# Nanobody variants against a bacterial acylphosphatase

The target is a bacterial acylphosphatase: MKSHDPANNRPTTAIRVMISGRVQGVGFRYSTQQQAQQLGVCGWVRNRRDGTVEALFEGDAALVQDAVAWCHQGPAAAQVQTVETCRENPQQLSDFEILPTV

The starting nanobody, numbered sequentially like the target, is: DVQLVESGGGLVQPGGSLRLSCAASGRTSSIYVTGWFRQAPGKEREFIGAIFKGSETPYYAVSEKGRFTISRDNSKNTLYLQMNSLRPEDTAVYYCAADVNRLGGIRFSGMAYWGQGTLVTVSS

A model of the two together, with the target as the first chain:
């Protein structure tokens, strides 16, 4: 039986976001990875060929909400119009990756 | 600086409704996001939802179940929280908070400006 770490007794939350606006070619993916690493959330980020940025954030609910808050801002060169969110099942990810464009 | 003043709290019966207001003053043009939080006695402050500058659609906390609606009147620099179907567990101090567009990014856990709070008590 695996021991339980009391500091990790909070439920893990996973949220997928779709970000629209002037959000590609402005450093959004790199900045998202930096923010996620600073917050301590796991997941991934990628461009989509429809011009949006898609991300998944997985971790403590409060930290994931902070990551979503940041997506409304983005890097300085971005102009974010919408951030749509969808709850996902956690997949127990261990890092935050930049994925290929789809 | 930005000042935020909440109003509209009070005593309400279970099942009732209440509308809170958050009036912003000072350097309101620098505000990038304004949101609602609450804190029940002995519990951590809880994010409810927020509206970002330039957006017409509020963002709600994942735990929100659709009983609360956030709206904004830009002509009055006022944010509203409409609370319906109130329950005793909604009893809390409700806070308005705001942040500016800053390099470190916006975090709901560390908003820059806070109001004094308005108490909502849901009891028979």
């Amino acid at each position: 039986m695996k021991s339980h770490d009391p500091a990790n007794n909070r439920p893990t939350t996973a949220i997928r976001v779709m970000i629209s606006g002037r959000v590609q070619g402005v450093g959004f993916r790199y900045s998202t990875q930096q923010q996620a690493q600073q917050l301590g959330v796991c997941g991934w980020v990628r461009n989509r060929r429809d011009g949006t940025v898609e991300a998944l954030f997985e971790g403590d609910a409060a930290l994931v909400q902070d990551a979503v808050a940041w997506c409304h801002q983005g890097p300085a060169a971005a102009q974010v119009q919408t951030v749509e969110t969808c709850r996902e099942n956690p997949q127990q990810l261990s890092d935050f990756e930049i994925l290929p464009t789809v | 600086d930005v000042q935020l003043v909440e109003s509209g709290g009070g005593l309400v019966q279970p099942g009732g409704s209440l509308r809170l207001s958050c009036a912003a003053s000072g350097r309101t043009s620098s505000i990038y996001v304004t949101g609602w939080f609450r804190q029940a006695p002995g519990k951590e402050r809880e994010f409810i939802g927020a509206i970002f500058k330039g957006s017409e659609t509020p963002y709600y906390a994942v735990s929100e179940k659709g009983r609360f609606t956030i709206s904004r009147d830009n002509s009055k620099n006022t944010l509203y929280l409409q609370m319906n179907s109130l329950r005793p567990e909604d009893t809390a101090v409700y806070y308005c908070a705001a942040d500016v567009n800053r390099l470190g990014g916006i975090r709901f856990s560390g908003m820059a400006y806070w109001g004094q709070g308005t108490l909502v008590t849901v009891s028979s």

All structures and changes in binding described here come from computation, not from measurement.

1. With the binder's Phe52 changed to Val, is it predicted to become less sticky toward the target? Yes, less sticky. Phe52, in the CDR2 loop, rests against the target's His72, whereas the valine variant cannot be placed reliably on the target. A short, branched side chain probably lacks the reach of the ring. The starting design remains the best design so far.

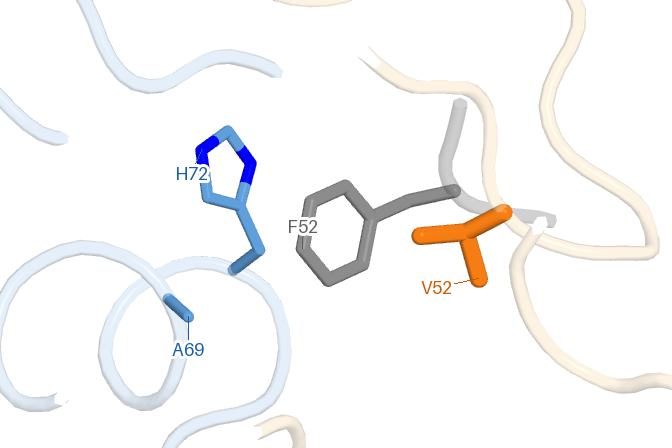
Phe52 to Val near the target's Ala69 and His72, with the old side chain in gray, the new one in orange and target residues in blue. These views use one predicted model apiece and draw its polar contacts as dashes; the discussion ignores those that don't recur across predictions.

2. Is predicted binding preserved, improved, or reduced following the binder edit Gly105 to His? It is reduced. Gly105, in the CDR3 loop, only grazes the target's Trp70 and Gln73, and with histidine there is no dependable bound arrangement to inspect. The ring may crowd the site, or the loop may need glycine's unusual backbone freedom. The edit is dropped.

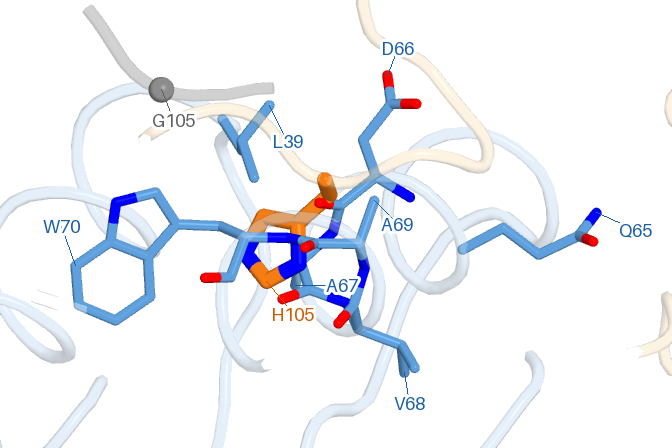
Gly105 to His, with the variant laid onto the earlier design's pose, near the target's Leu39, Asp66, Ala69 and Trp70.

3. How would you characterise the impact of the binder edit Gly105 to Glu on the bound state? The modelled bound state is destabilised. A negatively charged side chain now occupies a position that lay close to the target's Trp70 and Gln73. Its contacts are uncertain, so the cost of charge cannot be separated from the cost of bulk. Glycine stays.

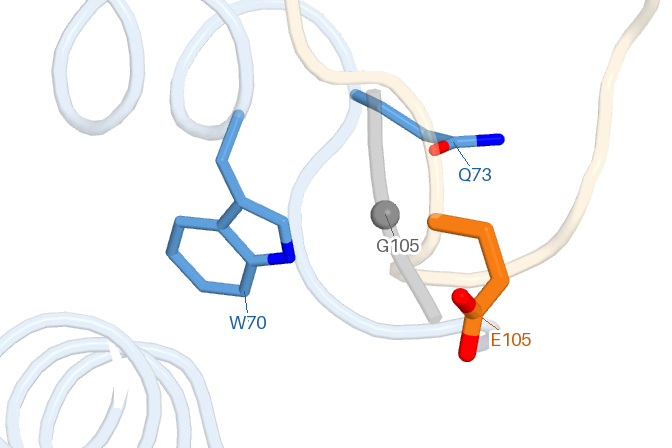
Gly105 to Glu beside the target's Trp70 and Gln73.

4. Does changing its Gly105 to Ile loosen the binder's predicted hold on the target? Yes, the hold is looser. A hydrophobic side chain could in principle build on glycine's faint contact with the target's Trp70, but no convincing complex emerges. Isoleucine branches next to the backbone and may restrict the shapes open to the loop. The edit is set aside.

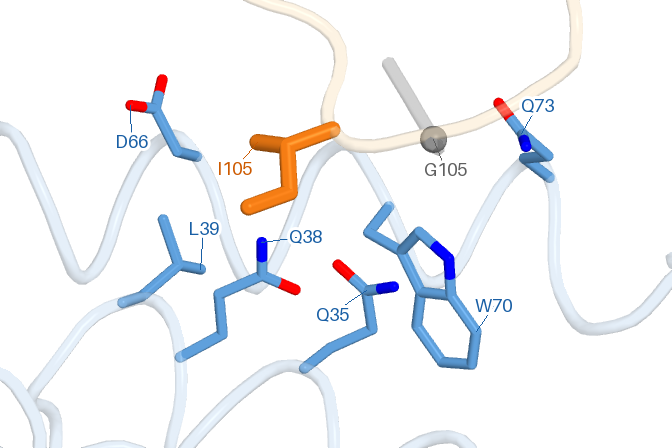
Gly105 to Ile among the target's Gln35, Leu39, Trp70 and Gln73.

5. Following the binder edit Gly105 to Tyr, is binding expected to hold steady, improve, or decline? It is expected to decline. Aromatic rings can stack, yet there is no trustworthy structure to suggest that tyrosine does so with the target's Trp70, which glycine just brushes. Lack of room is a plausible reason, and the starting design stands.

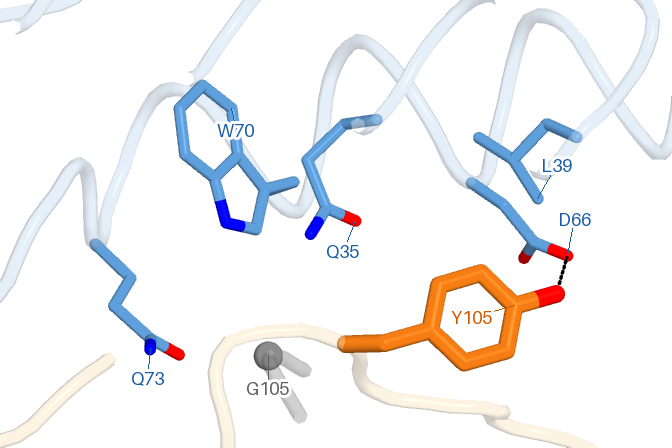
Gly105 to Tyr with the target's Leu39, Asp66, Trp70 and Gln73.

6. What does the binder edit Phe52 to Tyr do to the bound state? It is predicted to destabilise it greatly. The edit adds only a hydroxyl to the ring lying against the target's His72, but the binder's placement becomes uncertain. That hydroxyl may clash or be buried without a partner. Together with the valine result, this suggests a snug, nonpolar site, and Phe52 is retained.

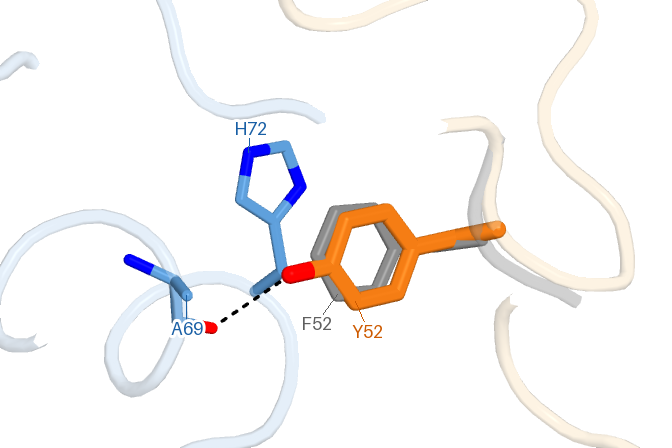
Phe52 to Tyr next to the target's Ala69 and His72.

7. With its Ser109 changed to Ile, does the binder become less sticky in the prediction? Yes, less sticky. Ser109, in CDR3, hydrogen bonds to the target's Asp66 through both its backbone and its hydroxyl. The variant's contacts cannot be read with confidence, but isoleucine has no hydroxyl and is probably a poor neighbour for a carboxylate. Serine stays.

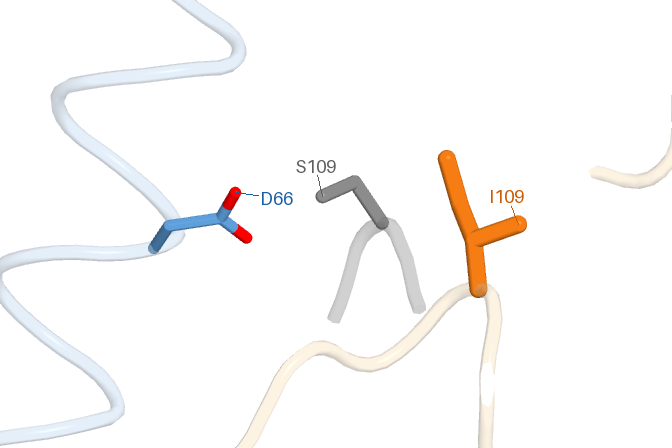
Ser109 to Ile beside the target's Asp66.

8. Is computed binding preserved, improved, or reduced after the binder edit Gly105 to Gln? It is reduced. Glycine's glancing contact with the target's Trp70 and Gln73 again gives way to a poorly defined complex. Since a neutral, flexible side chain fares like the charged, aliphatic and aromatic ones, the likely problem is added bulk or lost backbone freedom. The edit is not kept.

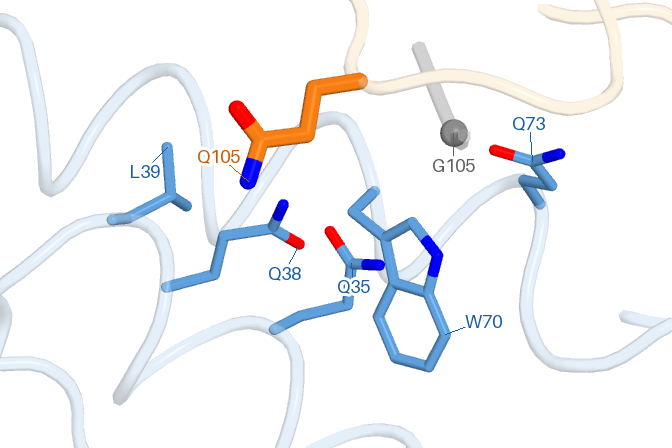
Gly105 to Gln near the target's Gln35, Gln38, Trp70 and Gln73.

9. How would you describe the effect of the binder edit Ser55 to Val on the bound state? The modelled bound state is greatly stabilised. Ser55, in CDR2, has no consistent contact with the target, while valine settles against the target's His72. Next door, the binder's Glu56 now lies against the target's Gln81 and hydrogen bonds to it, both backbone to backbone and through its side chain. The nonpolar contact seems to hold CDR2 where it can pair with this target strand. The Val55 variant becomes the best design so far.

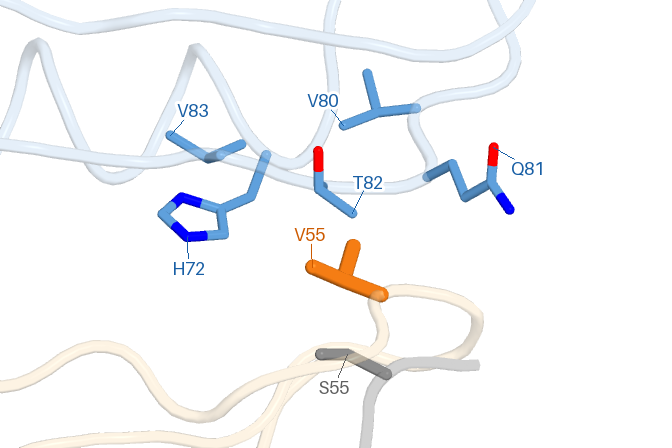
Ser55 to Val with the target's His72, Val80 and Gln81.

10. Is the binder expected to grip the target less firmly when its Arg102 is changed to Lys? No, about as firmly as the best design so far. This CDR3 residue hydrogen bonds to the target's Gln73 through its backbone, and lysine does the same. One long, positively charged side chain apparently stands in for the other. With no clear gain, Arg102 stays.

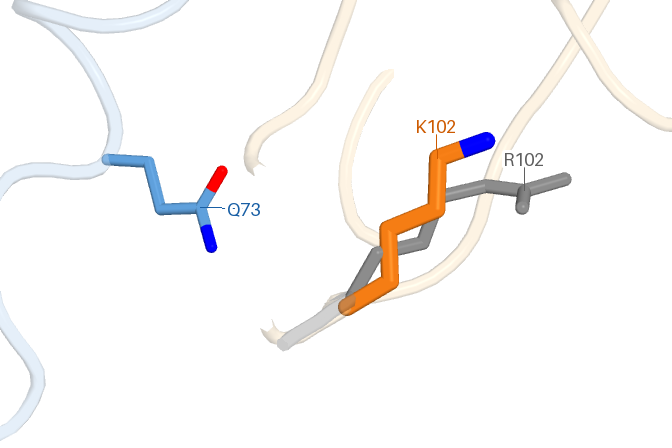
Arg102 to Lys beside the target's Gln73.

11. Does predicted binding stay level, rise, or fall following the binder edit Arg102 to Thr? It falls sharply. The backbone hydrogen bond to the target's Gln73 survives, but others along CDR3 do not: the binder's Gly104 and Arg107 lose theirs to the target's Gln35, and its Ile106 loses its backbone bond to Gln73. As lysine is tolerated, a long or positive side chain may support the loop's shape in a way that short, branched threonine cannot. The edit is dropped.

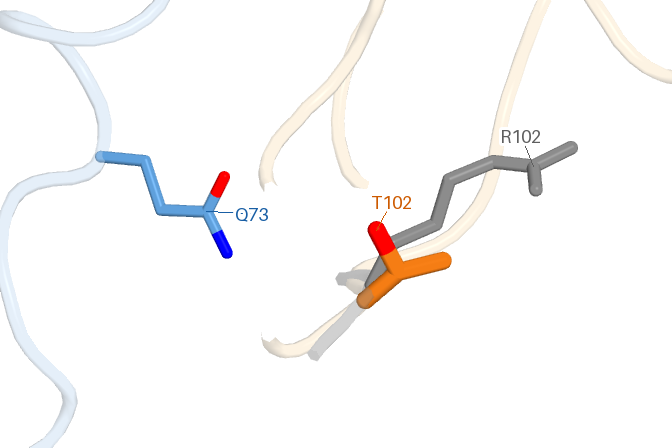
Arg102 to Thr beside the target's Gln73.

12. How does the bound state respond to the binder edit Ile106 to Trp? It is predicted to be strongly destabilised. Ile106, in CDR3, both leans on the target's Gln73 and hydrogen bonds to it through the backbone. With tryptophan, the binder finds no well-defined position, perhaps because the large ring system cannot fit while the backbone stays within bonding distance. Isoleucine is retained.

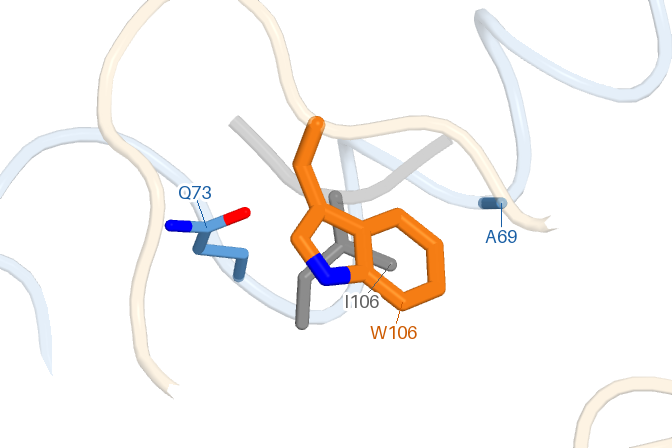
Ile106 to Trp near the target's Ala69 and Gln73.

13. With its Gly105 changed to Arg, is the binder predicted to become less sticky? Yes, less sticky. Where glycine skims the target's Trp70 and Gln73, arginine reaches the target's Leu39 and forms a salt bridge with Asp66, but the binder shifts. Its Thr57 gains contacts with the target's His72, Thr82 and Val83, while its Phe52, Tyr59 and Val62 come away from the target's Ala69, Thr85 and Ile15, respectively. The salt bridge apparently does not repay that rearrangement, so glycine stays.

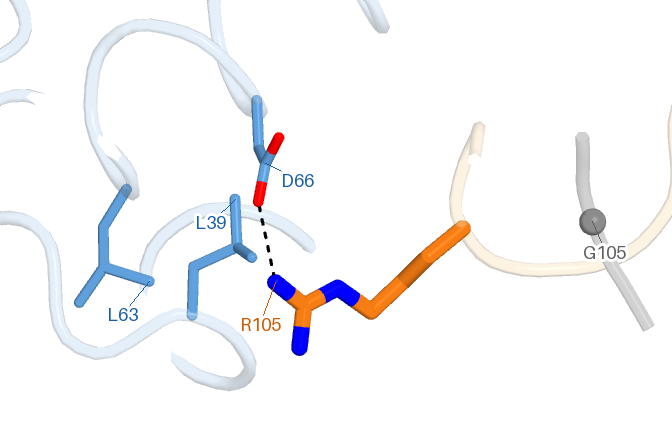
Gly105 to Arg, with the old binder laid onto the new pose, near the target's Leu39, Leu63 and Asp66.

14. Is modelled binding preserved, improved, or reduced following the binder edit Glu56 to Thr? It is roughly preserved. Threonine keeps the backbone pairing between CDR2 and the target's Gln81, replacing glutamate's other contacts at Gln81 and Thr82 with a hydrogen bond to the Gln81 backbone. The binder's Phe47 gains contact with the target's Gln65, and its Thr57 with Thr82 and Val83, but its Tyr59 leaves the target's Thr85 and its Ser109 stops bonding to Asp66. Gains and losses seem to cancel, and Glu56 stays.

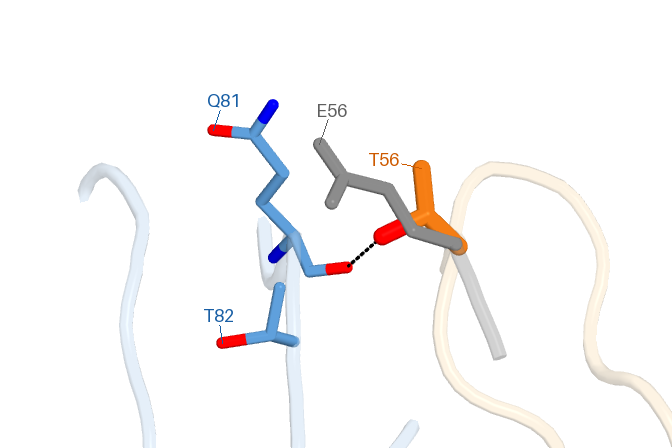
Glu56 to Thr alongside the target's Gln81 and Thr82.

15. How would you characterise the impact of the binder edit Val55 to Thr on the bound state? The computed bound state is destabilised. Threonine has nearly valine's shape, with a hydroxyl in place of a methyl, yet it gives up the target's His72 and only brushes Gln81. The binder's Glu56 loses its hold on Gln81, although its Phe47 and Tyr59 pick up contact with the target's Gln65. Given that serine also does worse than valine, nonpolar character appears to matter here. Val55 is kept.

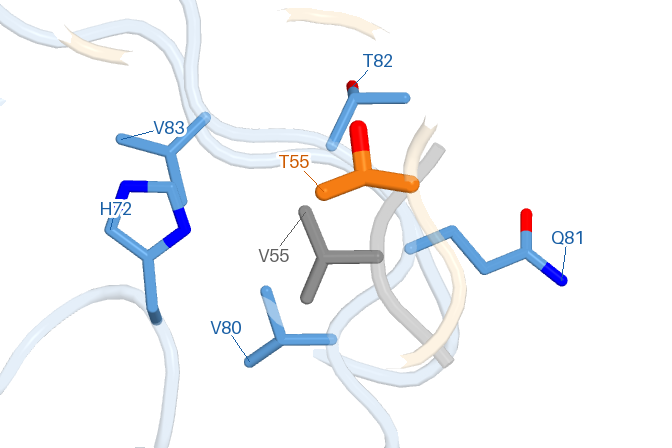
Val55 to Thr with the target's His72, Val80 and Gln81.

16. Does changing its Ser109 to Arg weaken the binder's predicted grip? Yes, by a large margin. Arginine forms a salt bridge with the target's Asp66, but serine's hydrogen bonds to that residue disappear. The binder's neighbouring Phe108 also loses its backbone bond to Asp66 and its contact with the target's Gln65. New contacts from the binder's Phe47 and Thr57 do not compensate. As with isoleucine, a larger side chain probably keeps the loop from closing around the carboxylate, and the edit is dropped.

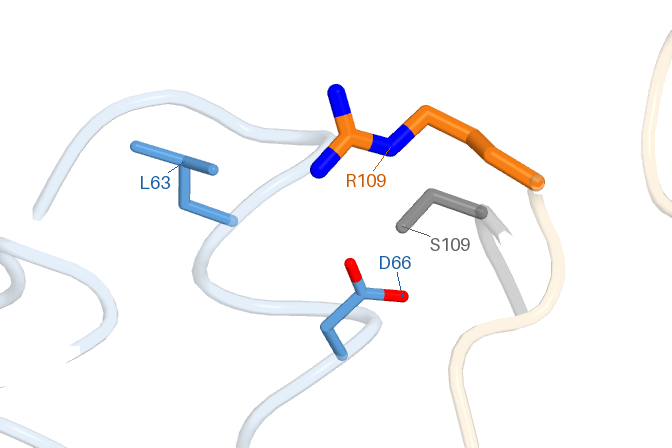
Ser109 to Arg near the target's Leu63 and Asp66.

17. After the binder edit Leu103 to Pro, is binding expected to be the same, better, or worse? It is expected to be better. Neither residue makes a lasting contact with the target, so the contacts do not explain the result. Proline restricts the backbone and might predispose CDR3 to its bound shape. Pro103 joins Val55 in the best design so far.

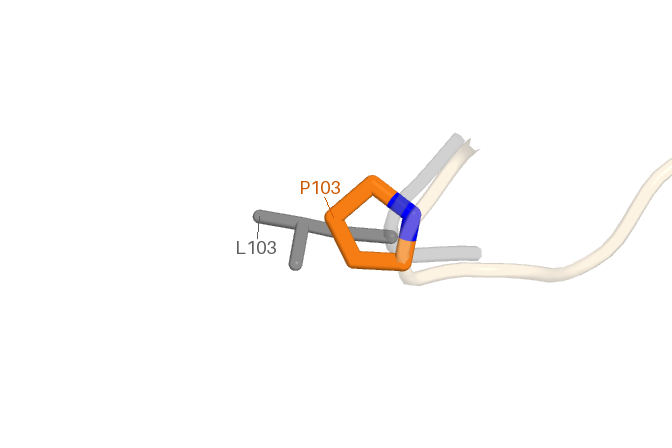
Leu103 to Pro, with no target residue close enough to be drawn.

18. What effect does the binder edit Phe108 to Leu have on the bound state? The modelled bound state is stabilised. At this CDR3 position, leucine keeps phenylalanine's contacts with the target's Gln65 and Ala69 and its backbone hydrogen bond to Asp66. Elsewhere, the binder's Phe47 meets the target's Gln65, and its Thr57 rests on Thr82 and bonds to the Val83 backbone. The binder's Tyr59 loses contact with the target's Thr85, and its Val62 loses a backbone bond to Gln65. The smaller hydrophobic side chain may let the surfaces settle together more comfortably. Leu108 is carried into the best design so far.

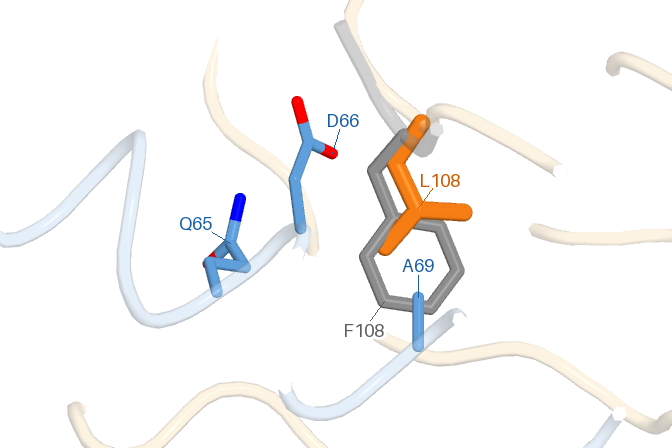
Phe108 to Leu against the target's Gln65, Asp66 and Ala69.

19. With its Arg107 changed to Tyr, is the binder predicted to become less sticky toward the target? No, about equally sticky. At this CDR3 position, both residues hydrogen bond to the target's Gln35 and lie across Leu39 and Asp66. Reach and a polar tip therefore seem to matter more than positive charge. Arg107 stays.

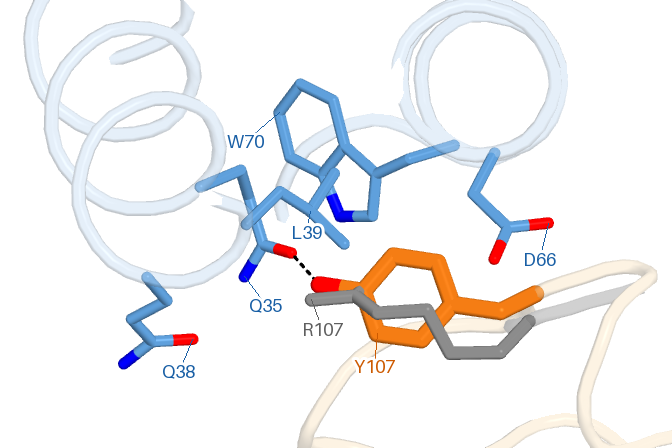
Arg107 to Tyr among the target's Gln35, Leu39, Asp66 and Trp70.

The best design overall combines Ser55 to Val, Leu103 to Pro and Phe108 to Leu, and is predicted to bind far better than the start, with a confidently modelled interface. Its sequence is: DVQLVESGGGLVQPGGSLRLSCAASGRTSSIYVTGWFRQAPGKEREFIGAIFKGVETPYYAVSEKGRFTISRDNSKNTLYLQMNSLRPEDTAVYYCAADVNRPGGIRLSGMAYWGQGTLVTVSS

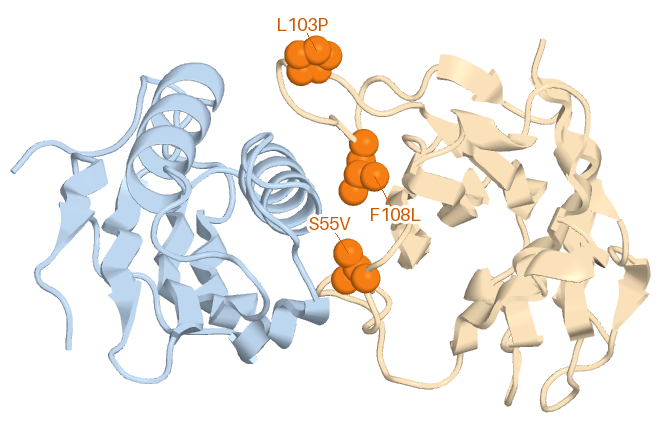
The whole final complex, with the target in pale blue, the binder in pale orange, and the binder's Val55, Pro103 and Leu108 side chains as orange spheres.

Against this target, the predictions favor a binder that covers the helix from Gln65 to Gln73 and pairs with the nearby strand from Gln81 to Val83. In CDR2, they favor nonpolar side chains around the target's His72: phenylalanine at binder position 52 and valine at 55, accompanied by Tyr59 along the helix. The binder's Glu56 and Thr57 then engage the strand, and threonine can keep the backbone pairing at position 56.

In CDR3, the predictions favor side chains that leave the backbone's hydrogen bonds in place. These run from binder positions 102 and 106 to the target's Gln73, from 104 to Gln35, and from 108 and 109 to Asp66. Among the residues tried, that means arginine or lysine at 102, proline at 103, glycine at 105, moderately sized hydrophobic residues at 106 and 108, and serine at 109. Position 107 accepts arginine or tyrosine, both long with a polar tip.

The predictions disfavor shrinking the binder's Phe52 or giving it a hydroxyl, a polar residue at 55, threonine at 102, and extra bulk at 105, 106 or 109. They also argue against reaching for a salt bridge with the target's Asp66 when it displaces the packing or hydrogen bonds already there.